Mutating an antibody Fv against a penicillin-binding C-terminal domain

A tryptophan lay exposed on the strands of the target site, offering a broad aromatic face among glutamates and lysines. The target was a penicillin-binding C-terminal domain-containing protein from Myxococcota, and the binder was an antibody Fv.

Target sequence: MPGSIDSNGDIEIICQTAAELAPNKIAKIVFRAWEDAAPPFEIKVWSPSGNVIVERVIRELPTGQPQSPPPIAFSVQRGNYEILVHQIKGSAEGKATLTVT

Starting Fv: VH: EVQLQESGPSLVKPSQTLSLTCSVTGDSVTKYELSWIRKFPGNKLEYMGYITFSGGTNYHPSLKSRISITRDTSKNQYYLQLNSVTTEDTATYYCASRNIEVWGAGTTVTVSS VL: DIVLTQSPATLSVTPGDSVSLSCRASQSISESLHWYQQKSHESPRLLIKYADILESGIPSRFSGSGSGTDFTLSINSVETEDFGMYFCQQSSGDPKTFGGGTKLEIK

A model of the two together, with the target as the first chain:
Amino acid sequence: MPGSIDSNGDIEIICQTAAELAPNKIAKIVFRAWEDAAPPFEIKVWSPSGNVIVERVIRELPTGQPQSPPPIAFSVQRGNYEILVHQIKGSAEGKATLTVT
Amino acid sequence: EVQLQESGPSLVKPSQTLSLTCSVTGDSVTKYELSWIRKFPGNKLEYMGYITFSGGTNYHPSLKSRISITRDTSKNQYYLQLNSVTTEDTATYYCASRNIEVWGAGTTVTVSS
Amino acid sequence: DIVLTQSPATLSVTPGDSVSLSCRASQSISESLHWYQQKSHESPRLLIKYADILESGIPSRFSGSGSGTDFTLSINSVETEDFGMYFCQQSSGDPKTFGGGTKLEIK
Repeated sequence: MPGSIDSNGDIEIICQTAAELAPNKIAKIVFRAWEDAAPPFEIKVWSPSGNVIVERVIRELPTGQPQSPPPIAFSVQRGNYEILVHQIKGSAEGKATLTVT
Repeated sequence: EVQLQESGPSLVKPSQTLSLTCSVTGDSVTKYELSWIRKFPGNKLEYMGYITFSGGTNYHPSLKSRISITRDTSKNQYYLQLNSVTTEDTATYYCASRNIEVWGAGTTVTVSS
Repeated sequence: DIVLTQSPATLSVTPGDSVSLSCRASQSISESLHWYQQKSHESPRLLIKYADILESGIPSRFSGSGSGTDFTLSINSVETEDFGMYFCQQSSGDPKTFGGGTKLEIK
């Protein structure tokens, strides 16, 4: 059940379920912002067909550390998913490609 | 500071292809999606489609058979092609950075014989 | 398509009045509603992202509220430079759509 994620930028994007991914499975995404990056954050996920399947804003980070939002979950099919996490009132960003084969 | 500027013809004949360029300065256009929007006479706005940071595209269903959005990352430019235009395609055309929400100045295109 | 209905179509006010502009979605769009201002002969300008997040450089007299289907843009003490068109735009569904606009004009 091969899945892989290639993440880069100021914000690290992690798929908690990458090793288990296959068609009709659930991707669970978290991100880790650099120490000075403050909310709000915009999160977008595009499907392989180019449709936006997730669009959310994270207005507050959880207290108690580490600084990450609750996981974002979505069903996957075969293909590449694009993931963007962007600091709305700043310059921090992360981009990732999640590959499901 | 990101700036966007549309360029292309102001007059196109019916049945021809409308081709527009969006030139971007001040940041890389590959960071976020870029959109094409048009404003018809009468102030109606239509979101025509977009291209993502990795080159994926999404088009308005009514335009899907005749629209193409592409880019040249080495020139930091985006392109709109709209085939088989009619007078109904007369509008002011904008490019806009979705993530930054920066709009170009717009370019008015008239489709007329 | 998700239809956004803006009301009123035209709002005539005197500078100093406080006003509210409505945008209603044909189905829930959660908080994925954005507000733009367009003055004559200008490009649209983003005012508010995600219902209530004020864009940098936009005066604090502008504010937004709502979620789901009913959204409001409020302008506290309208100034002469605020007259023009206001559009809402949703990004929840494809295709992305705009409302028909509200014209804010001097009484």

All structures and binding outcomes here were computer predictions, judged by a model's rating of the interface and never measured. Numbering ran sequentially along each chain. At the start, heavy-chain CDR2 covered target Trp46 and Glu82, while light-chain CDR2 lay against target Glu42, Glu55, Arg59 and Ile88. Each mutant was built from and compared with the template, the best design up to that point.

1. The first mutant combined heavy-chain E33D and T52G with light-chain D52K. Heavy-chain Glu33 had formed a salt bridge with target Lys44, heavy-chain Thr52 had touched target Trp46 and hydrogen-bonded to Glu82, and light-chain Asp52 had paired with target Arg59. Computed binding went down sharply, and no reliable pose emerged. Shortened side chains and a reversed charge could each have contributed.

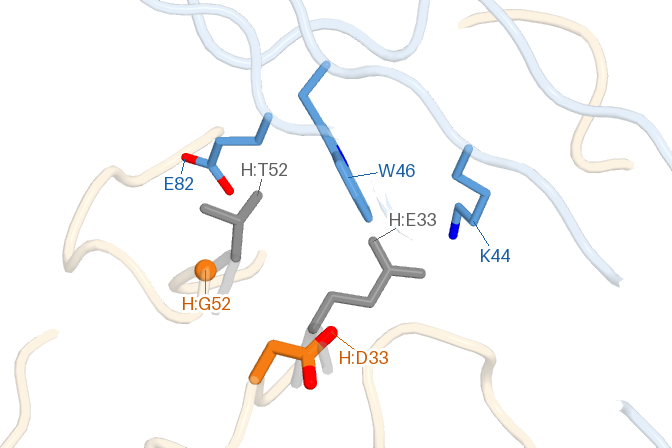
Heavy-chain E33D and T52G near target Lys44, Trp46 and Glu82, with old side chains gray, new ones orange and target residues blue. These views use one predicted model apiece and draw its polar contacts as dashes; the text follows the consensus of the predictions, so the two can differ.

2. Light-chain D52H and K96L replaced the aspartate paired with target Arg59 and a CDR3 lysine that grazed target Val52. This mutant was far inferior by the score and could not be placed with confidence. Histidine, being mostly neutral, probably substituted poorly in the salt bridge, although the leucine may also have mattered.

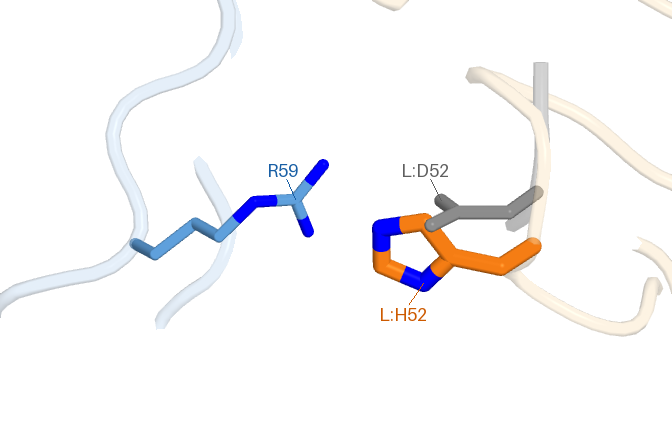
Light-chain D52H beside target Arg59.

3. Heavy-chain S54G removed a hydroxyl bonded to target Glu82, and light-chain I53G removed a side chain resting on target Pro40, Arg59 and Ile88. Computed binding fell steeply, leaving no trustworthy pose. The glycines may have both sacrificed contacts and loosened the CDR2 loops.

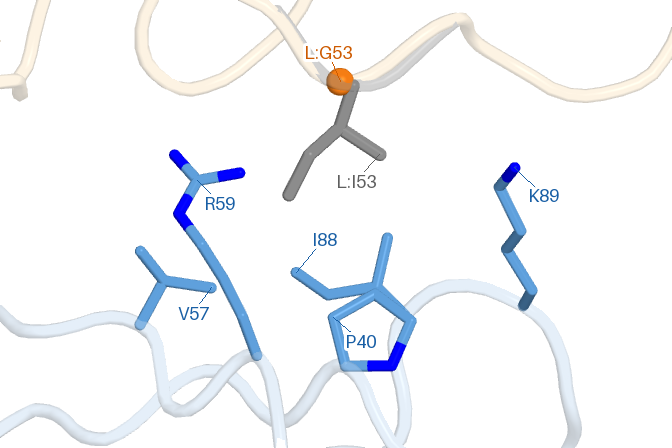
Light-chain I53G with target Pro40, Arg59 and Ile88.

4. Heavy-chain S54L changed the same serine at target Glu82, while light-chain E55D shortened a residue with no lasting target contact. Computed binding went up, and this mutant became the template. Heavy-chain Leu54 hydrogen-bonded to target Glu82 through backbone and packed against Glu82 and Thr97. The added nonpolar surface seemed the likelier cause, though neither mutation was tested alone.

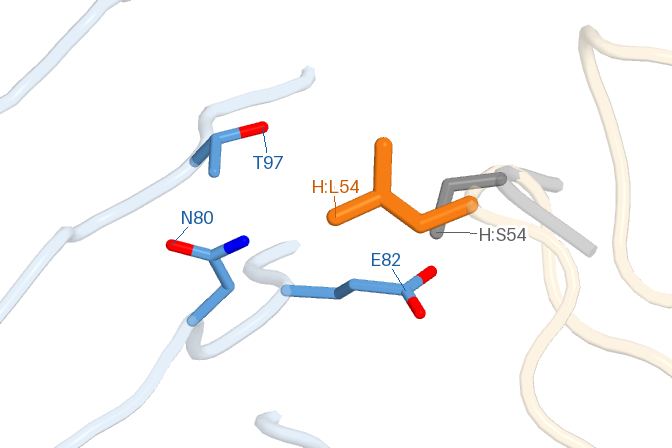
Heavy-chain S54L with target Asn80, Glu82 and Thr97.

5. Heavy-chain F53M and R98K came with light-chain D55M. Heavy-chain Phe53 had lain against target Trp46, Glu82, Ile83 and Lys95, heavy-chain Arg98 had hydrogen-bonded to target His86, and light-chain Asp55 had lacked a steady partner. The mutant was superior by the score, and all three mutations were carried forward. Heavy-chain Met53 kept the packing except at target Ile83 and added a backbone hydrogen bond with Glu82. Heavy-chain Lys98 made no persistent contact, whereas light-chain Met55 reached target Ile88. The flexible methionines may have fitted the surface better, but the credit could not be divided.

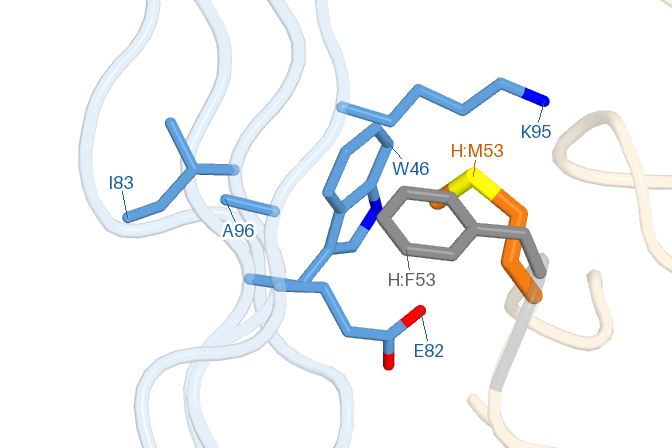
Heavy-chain F53M among target Trp46, Glu82, Ile83 and Lys95.

6. Heavy-chain L54Y and N99E were joined by light-chain Y50K. Heavy-chain Leu54 had contacted target Glu82, and heavy-chain Asn99 had hydrogen-bonded to target Glu42 and Lys44. Light-chain Tyr50 had bonded to target Glu42 and Glu55 while packing against both, as well as Val57 and Ile88. Computed binding went down a long way. Heavy-chain Tyr54 stayed on target Glu82, and new salt bridges joined heavy-chain Glu99 to target Lys44 and light-chain Lys50 to target Glu55. These apparently could not repay the loss of the light-chain ring and of some heavy-chain contacts with target Trp46 and Gly50.

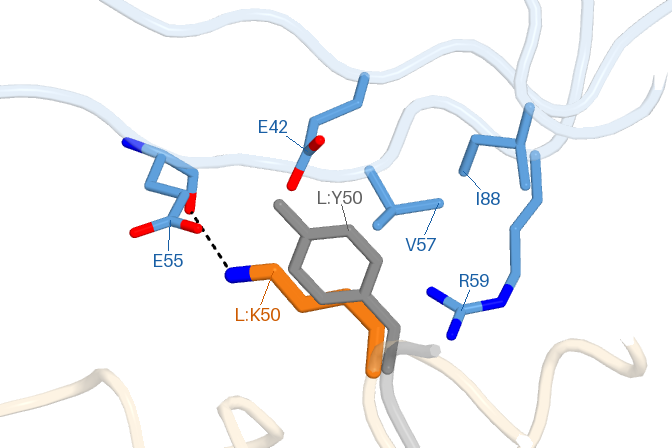
Light-chain Y50K with target Glu42, Glu55, Val57 and Ile88.

7. Heavy-chain Y50T replaced a tyrosine that had leaned on target Trp46 and bonded to the Gly50 backbone, and heavy-chain N99Y replaced the asparagine at target Glu42 and Lys44. Computed binding was about level, so the template stayed. Heavy-chain Thr50 lost steady contact and heavy-chain Lys31 lost a salt bridge to target Glu93, but the new tyrosine settled on target Leu84 and His86. Packing gained in one place may have offset the losses elsewhere.

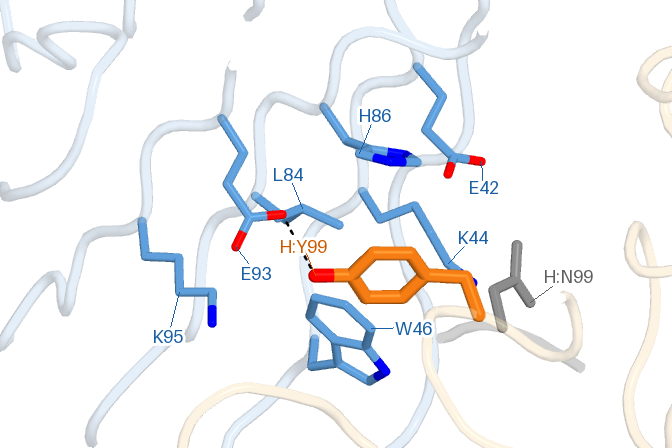
Heavy-chain N99Y near target Glu42, Lys44, Leu84 and His86.

8. Heavy-chain Y50N and light-chain Y50Q put amides in place of the rings at target Trp46 and at target Glu42 and Glu55, respectively. By the score, the result was far inferior. Heavy-chain Asn50 found no stable partner. Light-chain Gln50 preserved the hydrogen bonds but packed only against target Val57. Since losing the heavy-chain ring had been tolerated in mutant 7, albeit alongside another mutation, suspicion fell on the lost light-chain packing.

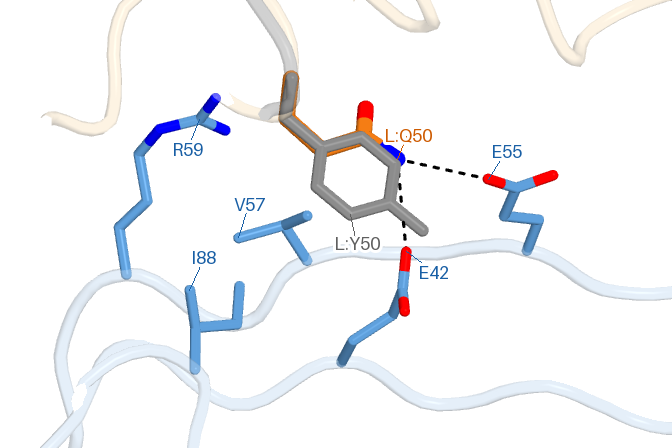
Light-chain Y50Q with target Glu42, Glu55, Val57 and Ile88.

9. Heavy-chain L54K, at target Glu82, accompanied light-chain I53W and S56Q. The isoleucine had nestled against target Pro40, Ile88 and Lys89, and the serine had just brushed Lys89. Computed binding dropped heavily, with no dependable pose to inspect. Tryptophan may have been too bulky for the isoleucine's place, but that remained a guess.

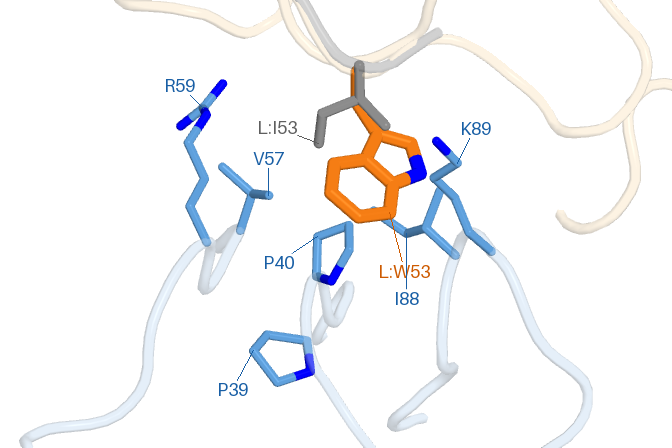
Light-chain I53W near target Pro40, Arg59, Ile88 and Lys89.

10. Heavy-chain T57S altered a residue skimming target Ser49, and light-chain L54V altered one with a backbone hydrogen bond to target Lys89. The score hardly moved, and neither mutation was kept. Both contacts survived, while light-chain Lys96 came near target Lys44. Presumably a glancing contact and a backbone bond depended little on these side chains.

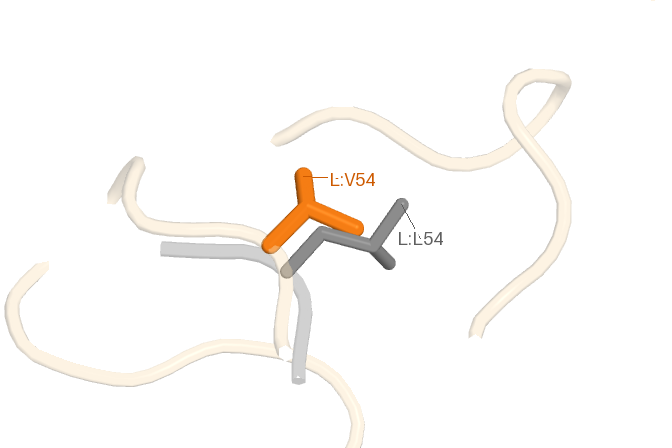
Light-chain L54V, with no target residue near enough to draw.

11. Heavy-chain M53W was combined with light-chain Y50V and S91V. The methionine had touched target Trp46, Glu82 and Lys95, the tyrosine had spanned target Glu42, Glu55, Val57 and Ile88, and the serine had hydrogen-bonded to target Glu55. A large fall in computed binding followed. Neither valine engaged the glutamates, heavy-chain Trp53 lost target Lys95, and the backbone bonds to target Glu82 disappeared. Stripping hydroxyl donors from an acidic patch probably explained part of the fall.

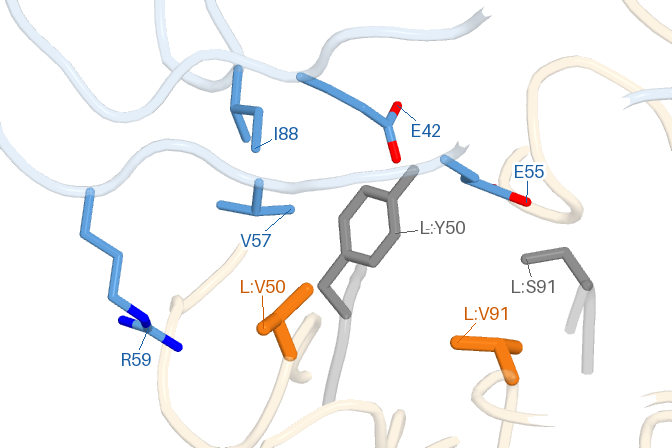
Light-chain Y50V and S91V with target Glu42, Glu55, Val57 and Ile88.

12. Light-chain L54P and S91D changed the residue whose backbone bonded to target Lys89 and the serine bonded to target Glu55. The mutant proved inferior by the score. Proline, which has no backbone NH, only grazed Lys89, and the aspartate pressed its negative charge against target Glu55. Both the lost bonds and the repulsion were plausible causes.

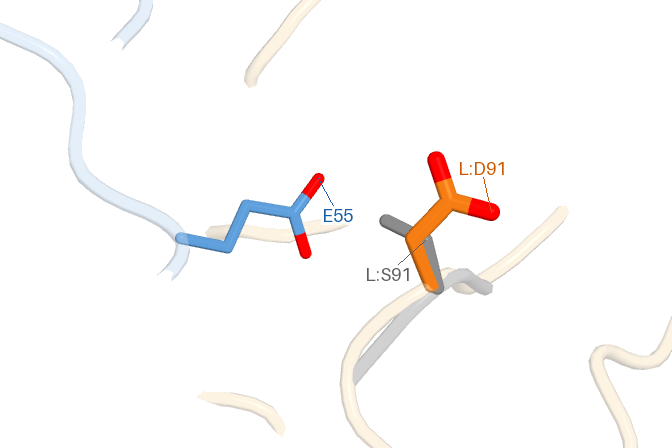
Light-chain S91D beside target Glu55.

13. The light chain next received S32R, D52E and K96L. Its Ser32 had hydrogen-bonded to target Glu55, its Asp52 had paired with target Arg59, and its Lys96 had scarcely reached target Val52. Computed binding went down greatly. Yet the arginine packed against target Glu55 and bonded to its backbone, and the new glutamate kept the salt bridge. The leucine made no steady contact, and links to target Glu93 and Lys89 were lost elsewhere. The contacts did not readily explain so large a drop, though mutant 2 had also changed light-chain positions 52 and 96.

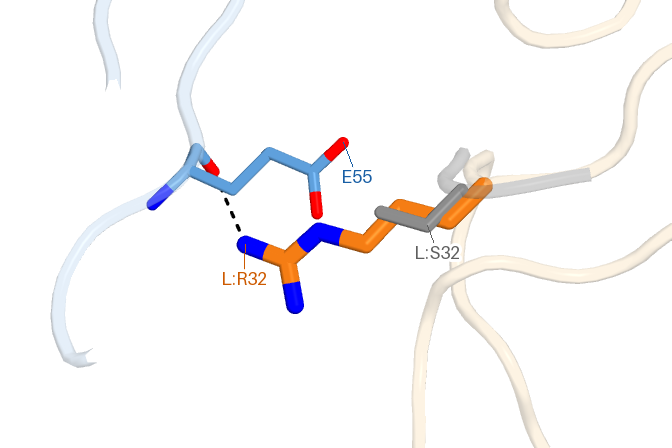
Light-chain S32R beside target Glu55.

14. Heavy-chain Y50T and L54D came with light-chain S32E. The tyrosine had contacted target Trp46 and Gly50, the leucine target Glu82, and the serine target Glu55. This combination was greatly inferior by the score. The threonine lost the tyrosine's contacts, heavy-chain Asp54 faced target Glu82, and light-chain Glu32 faced target Glu55. Heavy-chain Thr52 also lost its bond to target Glu82. Repulsion between carboxylates on both sides of the interface was the likely reason.

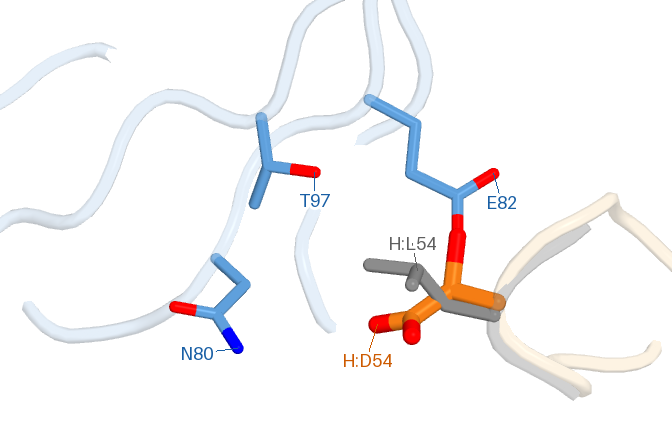
Heavy-chain L54D with target Asn80, Glu82 and Thr97.

15. Heavy-chain G56A added a methyl group where glycine had made no lasting contact, and light-chain S32K replaced the serine bonded to target Glu55. Computed binding rose, making this the new template. The lysine lay along target Glu55 and bonded to its backbone, while the alanine lightly touched target Pro48, Ser49 and Gly50. Heavy-chain Tyr32 also gained contacts with target Glu93, and heavy-chain Tyr50 packed against target Gly50. A positive charge may have suited the acidic patch, but arginine had made the same contacts in mutant 13, so the accompanying mutations could have made the difference.

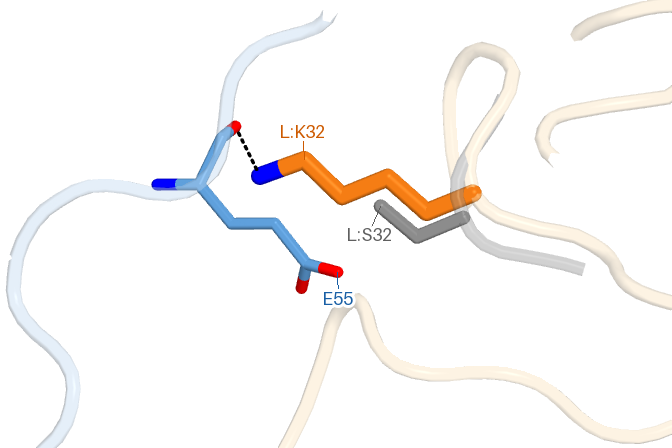
Light-chain S32K beside target Glu55.

16. Light-chain I29V and S30D changed two CDR1 residues that had no regular contact with the target. Computed binding remained essentially unchanged, and the template was retained. Neither new residue engaged the target, although heavy-chain Tyr32 lost its packing against target Glu93. These positions probably lay too far out to matter much.

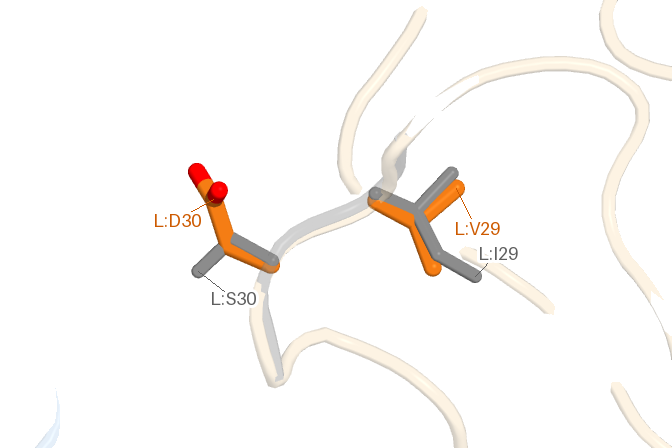
Light-chain I29V and S30D, with no target residue near enough to draw.

The best design overall was mutant 15, far superior to the starting Fv by the score and with a confidently predicted interface. It carried heavy-chain F53M, S54L, G56A and R98K, and light-chain S32K and E55M.

Final Fv: VH: EVQLQESGPSLVKPSQTLSLTCSVTGDSVTKYELSWIRKFPGNKLEYMGYITMLGATNYHPSLKSRISITRDTSKNQYYLQLNSVTTEDTATYYCASKNIEVWGAGTTVTVSS VL: DIVLTQSPATLSVTPGDSVSLSCRASQSISEKLHWYQQKSHESPRLLIKYADILMSGIPSRFSGSGSGTDFTLSINSVETEDFGMYFCQQSSGDPKTFGGGTKLEIK

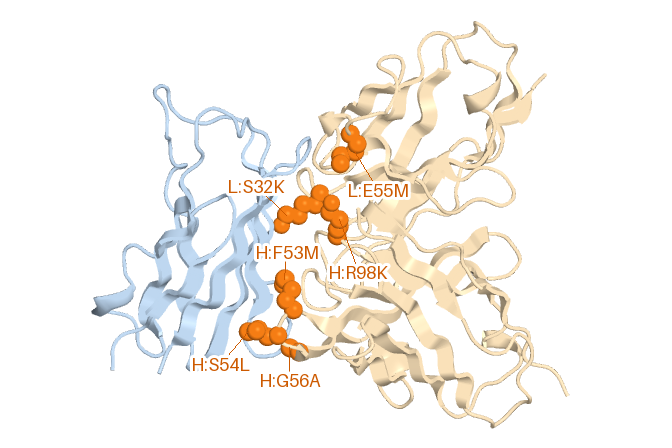
The final complex, with the target pale blue, the binder pale orange and side chains that differ from the start as orange spheres.

On the light chain, the predictions favored hydrogen-bond donors backed by packing around target Glu42 and Glu55. Light-chain Tyr50 supplied both, and every mutant lacking it fell far behind. It was supported by light-chain Ser91 and by lysines at light-chain positions 32 and 49. Target Arg59 was met by the opposite charge, from light-chain Glu31 and Asp52, while target Ile88 suited medium-sized nonpolar side chains, light-chain Ile53 and Met55.

On the heavy chain, the predictions favored methionine at 53 and leucine at 54 over the patch formed by target Trp46 and Glu82, with heavy-chain Thr52 alongside and heavy-chain Glu33 paired with target Lys44. Heavy-chain Tyr50 and Asn99 added contacts but could be exchanged together for threonine and tyrosine. Because mutations always came in groups, these preferences remained inferences. The predictions argued against acids facing target Glu55 or Glu82, glycine in place of contacting side chains, tryptophan at position 53 of either chain, and replacement of light-chain Tyr50 or Asp52.